Mutating an antibody Fv against a DUF2624 domain-containing protein

The target was a DUF2624 domain-containing protein from Bacillaceae: MNSMLKKMILNKLKQVSTEELLHYSKQYDIPVTKRQAEQITAYLRKTEFDPFSEKERMVLFKELAKMTNVETAKKANKLFKQLTKEYGIDSWFY

The starting Fv, numbered sequentially along each chain, was: VH: EVQLQQSGAELVKPGASVKLSCTASGFLIRRYPIHWVKQRPEQGLEWIGRIDPYDGDTKYDPKFQGKATITADTSSNSAYLQLSSLTSEDTAVYYCSRALPMGTLAYWGQGTLVTVSA VL: DIQMTQSPSSLSASLGGKVTITCKASQDIDFKLAWYQHKPGKGPRLLIHYANILHPGIPSRFSGSGSGRDYSFSISNLEPEDIATYYCLQHYSPPTFGGGTKLEIK

Here is the predicted structure of the unmutated complex.
Amino acid sequence: MNSMLKKMILNKLKQVSTEELLHYSKQYDIPVTKRQAEQITAYLRKTEFDPFSEKERMVLFKELAKMTNVETAKKANKLFKQLTKEYGIDSWFY
Amino acid sequence: EVQLQQSGAELVKPGASVKLSCTASGFLIRRYPIHWVKQRPEQGLEWIGRIDPYDGDTKYDPKFQGKATITADTSSNSAYLQLSSLTSEDTAVYYCSRALPMGTLAYWGQGTLVTVSA
Amino acid sequence: DIQMTQSPSSLSASLGGKVTITCKASQDIDFKLAWYQHKPGKGPRLLIHYANILHPGIPSRFSGSGSGRDYSFSISNLEPEDIATYYCLQHYSPPTFGGGTKLEIK
């Protein structure tokens, strides 16, 4: 059961649309331009990664910083950690 | 600490209106939708609707369209439920709740009893 | 509108025992099913969401399972504090609740 939910999380990450990403960036005050959102979604779609691996996730946030900036990547990483705790799934990642 | 504090019990007459409040602490309401849920005596739970306080977008169960109006005030970190044209069917406990982002109702207020009596 | 059929409407069990409650959705809800405990005078308490994920702070004697349209919820090692009404809620679309299950302990 957890393996199916983990696949759903990965699938959602790889399929997030530019429009969704822009919506959430405004909602959580994590500024991303339209061009940056297009770069991020393209990267997620074509890159093979394991979001449950802390090492591979650090690479994802490092690439996010390159596509945007360090402050945006730090905010995204902090939000990710907060959300995993609120959902009760932080042990899947950390 | 995430908390939702609701206003006190209301005793109101048929035909009147009432406005219930729900004040958040431990989070900013503009980042989370606020939902309202009704429970009549000896009855189950019914979803009324929700507001996204970021842009003011609302959605209601069709049963409550025209009966309920949900608003929010981000400066006071509060959400409100207004009930109009009250009848005995509106006598219930009303709960506010905060959802997890893209998730379910995780945090709940203590409830407000509304009694509609002649 | 997604309808949730919860059963049984009430049940009685002994301390230390186990109970199981079911919910059936009118359509596939893709694991987006939550379970709540509700006691008089308090707001509902989220126990489980996404069918089987415990909310932070919820004891592991609460569990959930299911997929598609069919979901179940169990409480093991029943304690006196478990006397409550339990509800399922689908969170796939605008939320709808099951009718509730009143649990009594003899």

All structures and binding outcomes here were computed from predicted interfaces rather than measured.

The first step was M to E at heavy-chain position 102, in CDR-H3, where methionine lay against target Y24. With this mutation, the binder was predicted to bind less tightly, and the starting design remained the parent. The glutamate could not be placed reliably, but a charge may have been a poor substitute for a nonpolar side chain beside an aromatic ring.

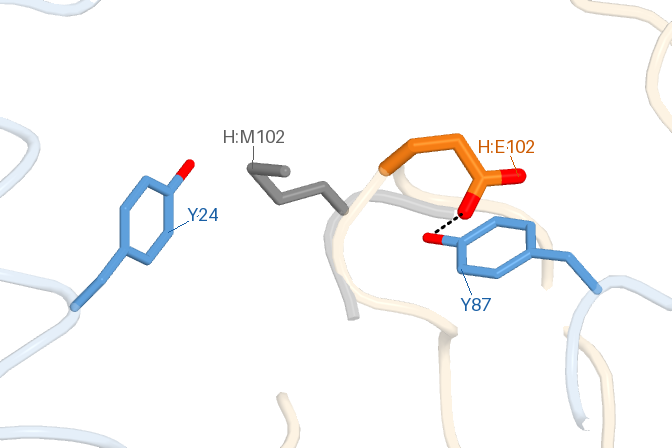
Heavy-chain M to E at position 102 near target Y24 and Y87, with the old side chain gray, the new one orange and target residues blue. These views use one predicted model apiece and draw its polar contacts as dashes; a bond that most other predictions lack is treated as absent in the text.

Next came R to A at heavy-chain position 98, whose arginine formed a salt bridge with target E86. The mutation seemed inconsequential for predicted binding and was not kept. Alanine made no steady contact and CDR-H3 lost interactions with target Y24, Y28 and Y87. Perhaps in compensation, heavy-chain Y32 hydrogen-bonded to target E86 and heavy-chain R31 settled against target Q27 and Y28.

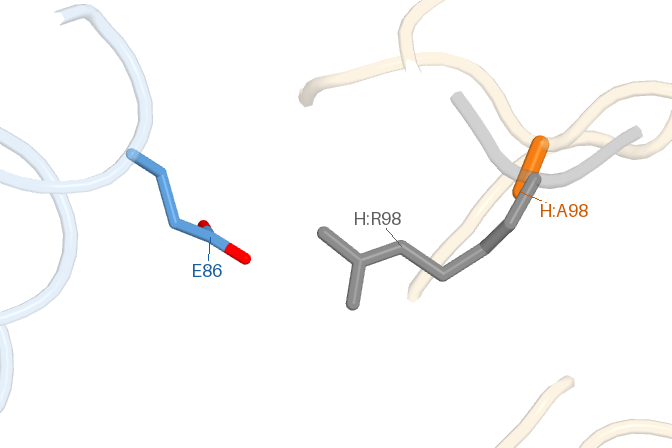
Heavy-chain R to A at position 98, with target E86.

The third step paired L to H at heavy-chain position 100 with F to Y at light-chain position 31. The leucine had rested on target E86 and Y87, the phenylalanine on target M1, L5 and M8. By prediction, the pair probably impaired binding, and it was dropped. No dependable pose emerged, though both mutations added polarity where nonpolar packing may have been preferred.

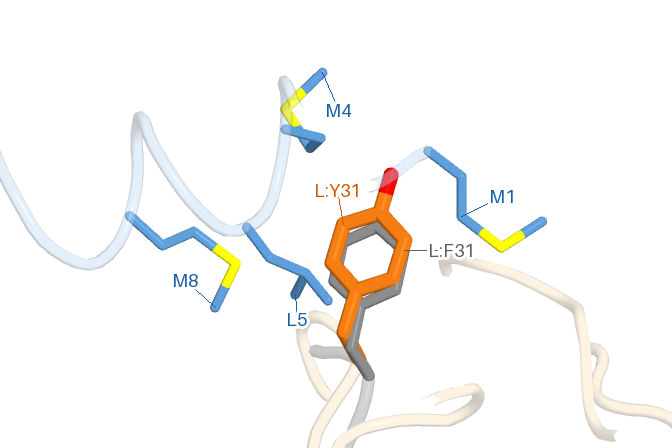
Light-chain F to Y at position 31, with target M1, M4, L5 and M8.

The fourth step combined G to Y at heavy-chain position 103, which grazed target Y87, with I to Y at light-chain position 53, which sat against target L5, I89 and W92. The model suggested far lower affinity, so the parent stood. The new geometry was uncertain, but either ring could have crowded a site that had held a smaller residue.

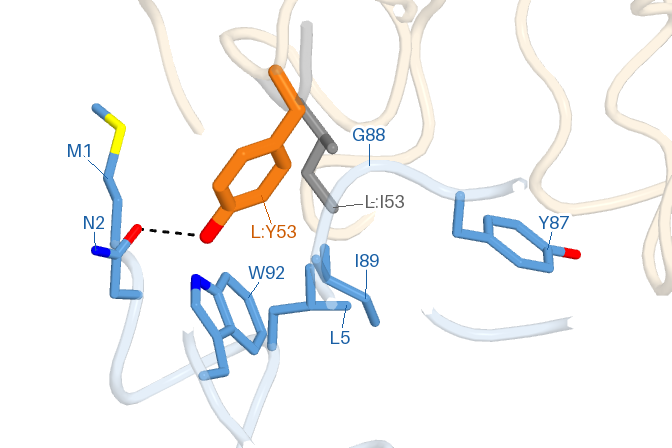
Light-chain I to Y at position 53, with target L5, I89 and W92.

Then came R to T at heavy-chain position 31 and H to M at light-chain framework position 49. The arginine had a salt bridge to target D29 and a hydrogen bond from its backbone to target Q27, while the histidine lay on target Y87 and hydrogen-bonded to its backbone. With both mutations, the modelled binder appeared to bind far less tightly, and neither was retained. The pose was unresolved, but threonine carries no charge and methionine cannot donate a side-chain hydrogen bond, so either loss could have mattered.

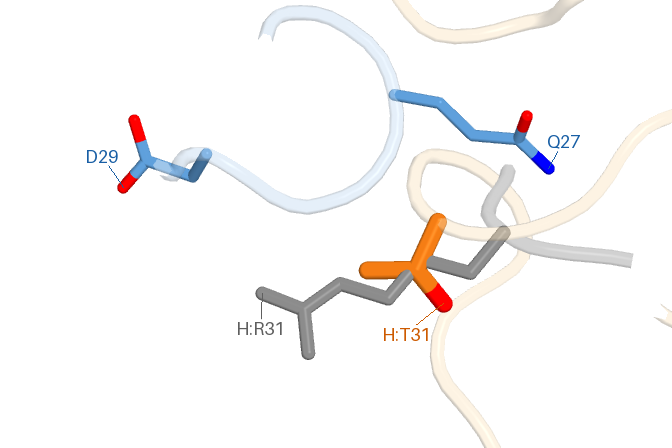
Heavy-chain R to T at position 31, with target Q27 and D29.

The sixth step made Y to F at heavy-chain position 54, which touched target K26, and P to M at light-chain position 56, which fitted against target E86 and G88. The pair seemed unfavorable to predicted binding and was set aside. Without a trustworthy pose, the cause remained open.

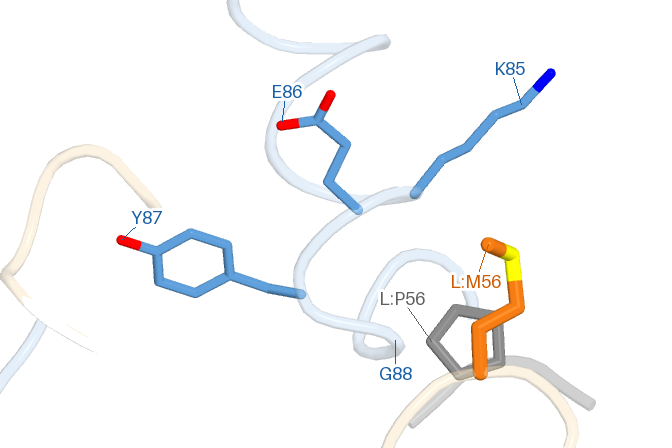
Light-chain P to M at position 56, with target K85 through G88.

The seventh step changed that same proline alone, P to N at light-chain position 56. This probably impaired binding greatly, according to the model, and the proline stayed. Asparagine had no reliable placement. Proline's compact ring and restricted backbone may have suited the close approach to target E86 and G88, which would also fit the methionine result.

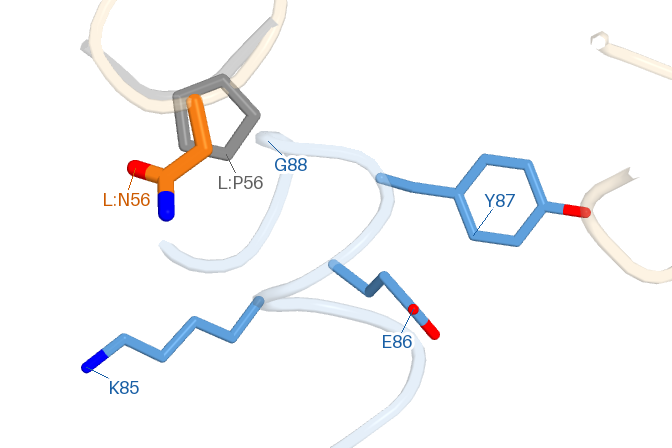
Light-chain P to N at position 56, with target K85 through G88.

The eighth step joined R to Y at heavy-chain position 98, the partner of target E86, with I to T at light-chain position 53, against target L5, I89 and W92. Computed affinity fell far below the parent's, and the pair was discarded. The contacts could not be read. Since alanine had been tolerated at heavy-chain 98, tyrosine's bulk or threonine's poorer hydrophobic packing seemed likelier causes than the missing salt bridge.

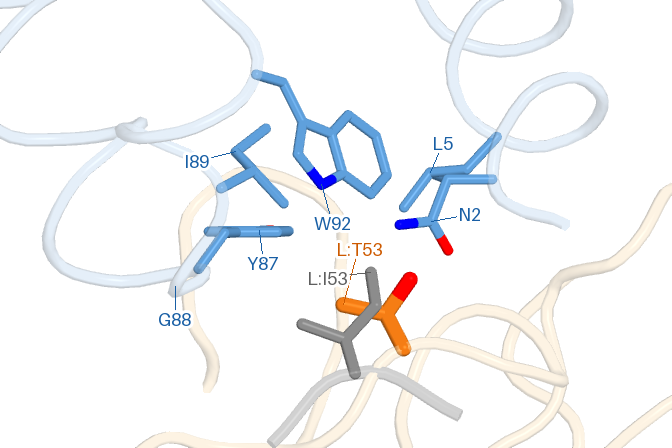
Light-chain I to T at position 53, with target L5, I89 and W92.

Next were L to M at heavy-chain position 100, resting on target E86 and Y87, and L to T at light-chain position 54, only brushing target Y87 and G88. With these, the binder was predicted to bind about as tightly, and the parent was retained. Both new residues kept the old contacts, although light-chain N52 came off target M1. Methionine presumably offered much the same nonpolar surface as leucine.

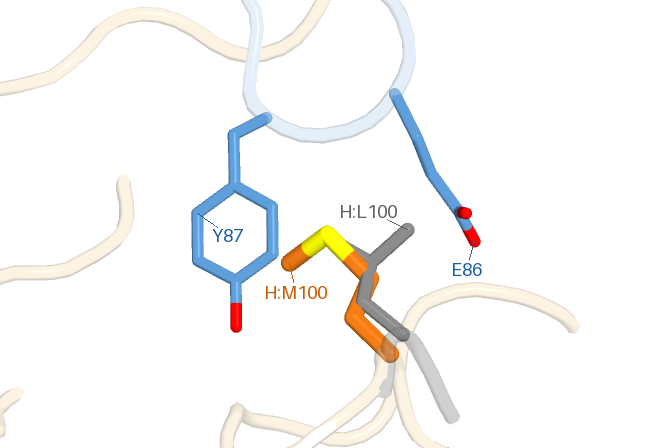
Heavy-chain L to M at position 100, with target E86 and Y87.

The tenth step made Y to D at heavy-chain position 54, against target K26, and L to S at light-chain position 54, at the edge of target Y87 and G88. These seemed inconsequential for modelled binding and were not carried forward. Aspartate formed a salt bridge with target K26, perhaps an even trade for the ring's packing, while serine stayed peripheral.

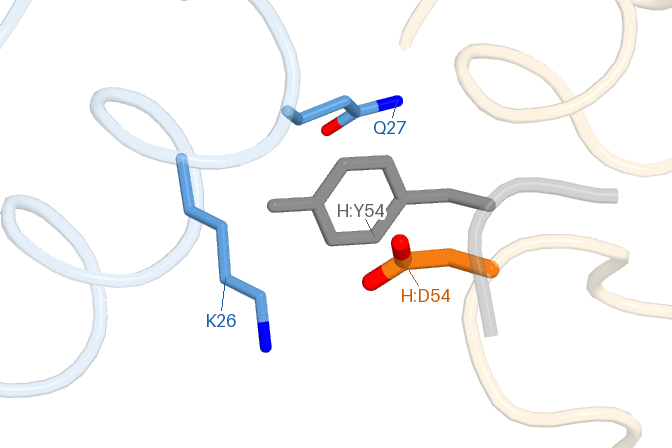
Heavy-chain Y to D at position 54, with target K26 and Q27.

The eleventh step combined Y to F at heavy-chain position 32, which grazed target Q82, with L to H at light-chain position 54, which grazed target Y87 and G88. In the model this probably improved binding, and the double mutant became the parent. Phenylalanine lightly touched target Y28 as well as Q82, and histidine kept leucine's marginal contacts. Such small differences did not explain the gain or assign it to either mutation.

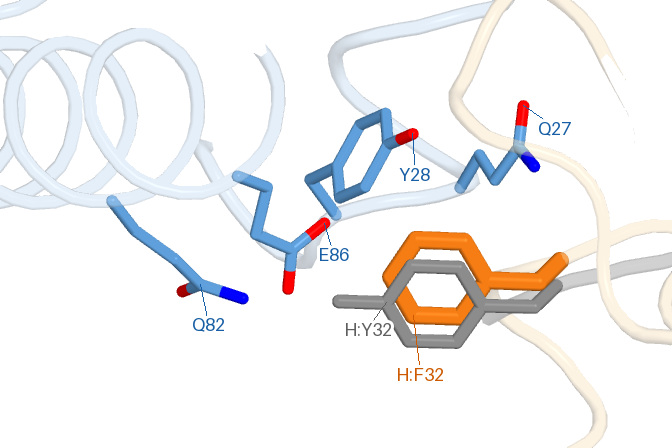
Heavy-chain Y to F at position 32, with target Q27, Y28, Q82 and E86.

Then came D to H at heavy-chain position 52, a CDR-H2 residue without a steady target contact. The model left affinity about where it was, and the aspartate stayed. Histidine was likewise unengaged, which may explain the indifference. Elsewhere, a backbone hydrogen bond to target Y87 passed from heavy-chain P101 to M102, and heavy-chain R31 lost its salt bridge to target D29.

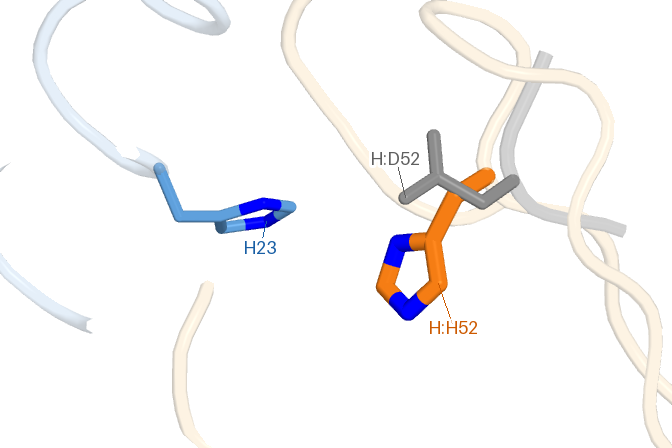
Heavy-chain D to H at position 52, with target H23.

The thirteenth step made two heavy-chain mutations, R to N at position 31, which engaged target Q27 and D29, and M to L at position 102, which lay on target Y24. With them, the binder was expected to bind less tightly, and both were dropped. Asparagine kept the backbone bond to target Q27 and leaned on Y28, but both it and heavy-chain R30 lacked the former salt bridges to target D29. Leucine left target Y24, and its backbone bonded to target Y87. Lost charge pairing or lost packing could have been responsible.

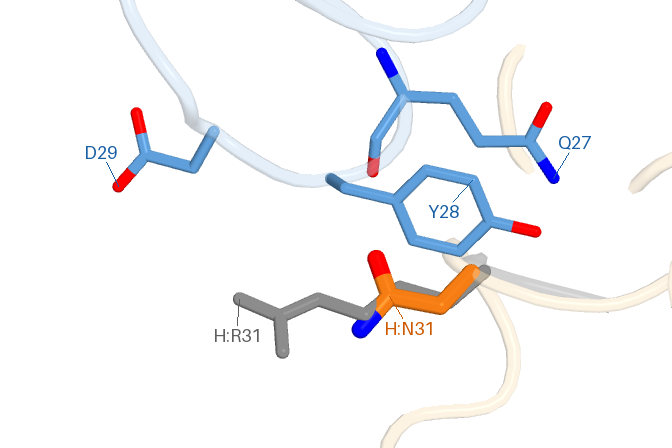
Heavy-chain R to N at position 31, with target Q27, Y28 and D29.

The next step paired the reversion F to Y at heavy-chain position 32, lightly touching target Y28 and Q82, with H to I at light-chain position 49, which held target Y87. This seemed strongly unfavorable to predicted binding, and the parent was unchanged. No pose was dependable. Tyrosine had been accommodated in the starting design, so suspicion fell more on losing the histidine and its hydrogen bond, though that was never tested alone.

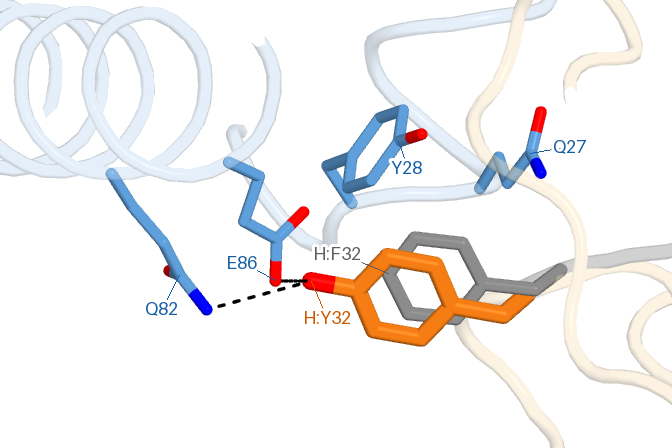
Heavy-chain F to Y at position 32, with target Q27, Y28, Q82 and E86.

The fifteenth step made D to N at heavy-chain position 55, which had no steady contact, and Y to F at heavy-chain position 107, which just reached target E86. The prediction was that these probably improved binding, and both entered the parent. Phenylalanine now packed against target E86, while asparagine remained unengaged. Light-chain K32 and Y50 gained contact with target M8, and light-chain F31 left target L5. Removing the hydroxyl may have let the ring sit closer, but removing the negative charge could also have helped.

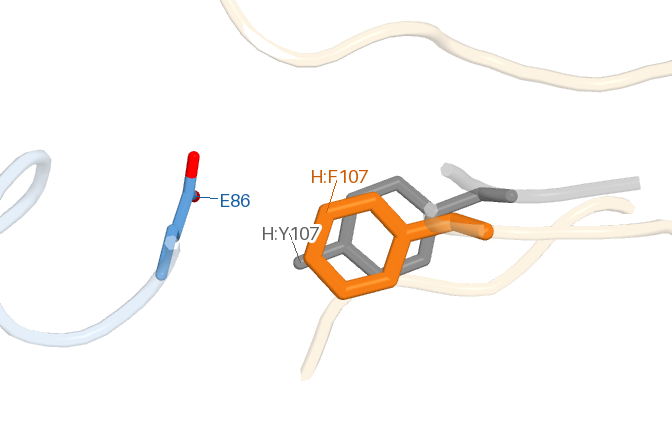
Heavy-chain Y to F at position 107, with target E86.

Next came P to F at heavy-chain position 101, where proline rested on target L83 and its backbone hydrogen-bonded to target Y87. The model suggested higher affinity than before, and this design became the parent. Phenylalanine kept both interactions and also reached target Y24 and Y28. Nearby, heavy-chain R31 gained hydrogen bonds to target Q27 and Y28, and heavy-chain F32 met target L83. The larger ring probably filled an aromatic, hydrophobic site that proline had only partly occupied.

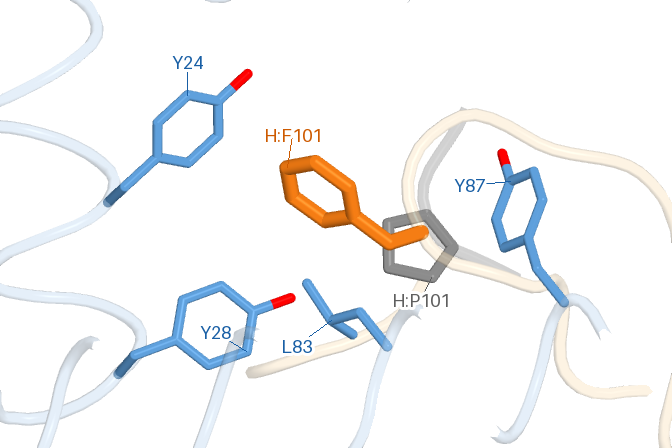
Heavy-chain P to F at position 101, with target Y24, Y28, L83 and Y87.

The following step made F to L at both heavy-chain position 32 and light-chain position 31, whose rings by then lay on target L83 and M4, respectively. With the two leucines, the binder was predicted to bind far less tightly, so both rings stayed. Heavy-chain L32 lost target L83 and only skimmed Q27 and Y28, whereas light-chain L31 touched target M1, M4 and L5. Among other shifts, heavy-chain R30 lost a hydrogen bond to target K26 and light-chain Y50 left target M8. The shorter reach at heavy-chain 32 was a plausible cause, but it was not isolated.

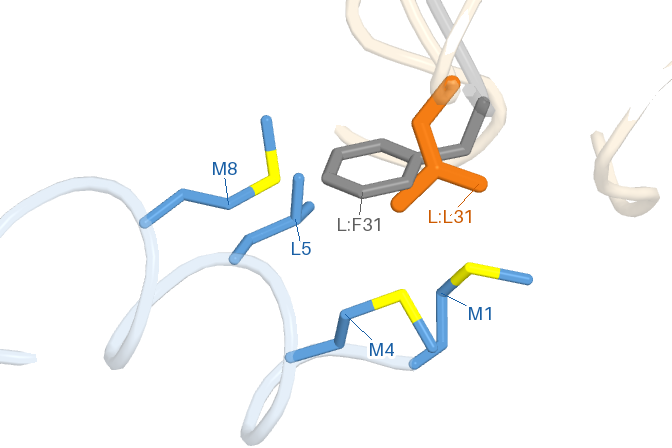
Light-chain F to L at position 31, with target M1, M4, L5 and M8.

The eighteenth step combined G to R at heavy-chain position 103, grazing target Y87, with P to I at light-chain position 56, against target E86 and G88. The pair seemed highly unfavorable to computed binding and was not kept. Neither residue could be placed with confidence, but the result agreed with earlier hints that these sites depended on glycine's small size or proline's shape.

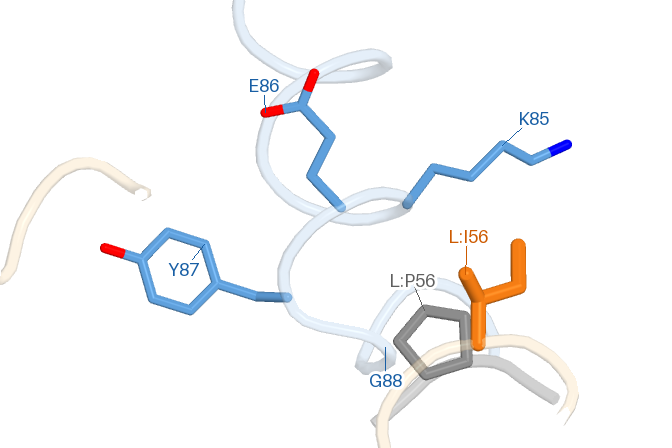
Light-chain P to I at position 56, with target K85 through G88.

The best design was thus the one from the sixteenth step, predicted to bind far better than the start. It carried heavy-chain F32, N55, F101 and F107 and light-chain H54, and its interface was modelled with confidence.

Its sequence was: VH: EVQLQQSGAELVKPGASVKLSCTASGFLIRRFPIHWVKQRPEQGLEWIGRIDPYNGDTKYDPKFQGKATITADTSSNSAYLQLSSLTSEDTAVYYCSRALFMGTLAFWGQGTLVTVSA VL: DIQMTQSPSSLSASLGGKVTITCKASQDIDFKLAWYQHKPGKGPRLLIHYANIHHPGIPSRFSGSGSGRDYSFSISNLEPEDIATYYCLQHYSPPTFGGGTKLEIK

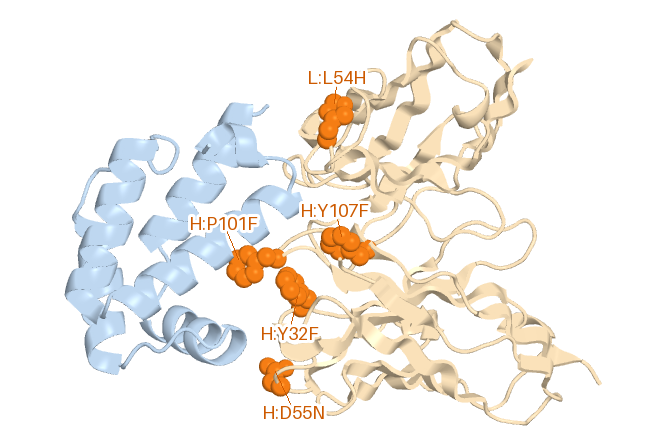
The final complex, with the target pale blue, the binder pale orange and side chains that differ from the start as orange spheres.

Overall, the predictions favored a hydrophobic CDR-H3 against target Y24, Y28, L83 and Y87. The clearest evidence was for phenylalanine at heavy-chain 101, with leucine or methionine accepted at 100. The phenylalanines at heavy-chain 32 and 107 packed on target L83 and E86, though each arrived with a second mutation. Around this core, the favored design had heavy-chain arginines 30 and 31 facing target D29. In the light chain, it kept a hydrogen-bonding histidine at 49 and tyrosine at 50 on target Y87, phenylalanine at 31 on the target's N-terminal helix, isoleucine at 53 on target W92, and proline at 56 against target E86 and G88.

Heavy-chain 52 and position 54 of either chain had some latitude, and heavy-chain 98 tolerated alanine. The predictions argued directly against glutamate at heavy-chain 102 and asparagine at light-chain 56. On the weaker evidence of paired mutations, they also disfavored other replacements of that proline, bulk at heavy-chain 103, losing heavy-chain R31 or light-chain H49 or I53, adding polarity at heavy-chain 100 and light-chain 31, and trading the CDR-H1 and CDR-L1 phenylalanines for leucine.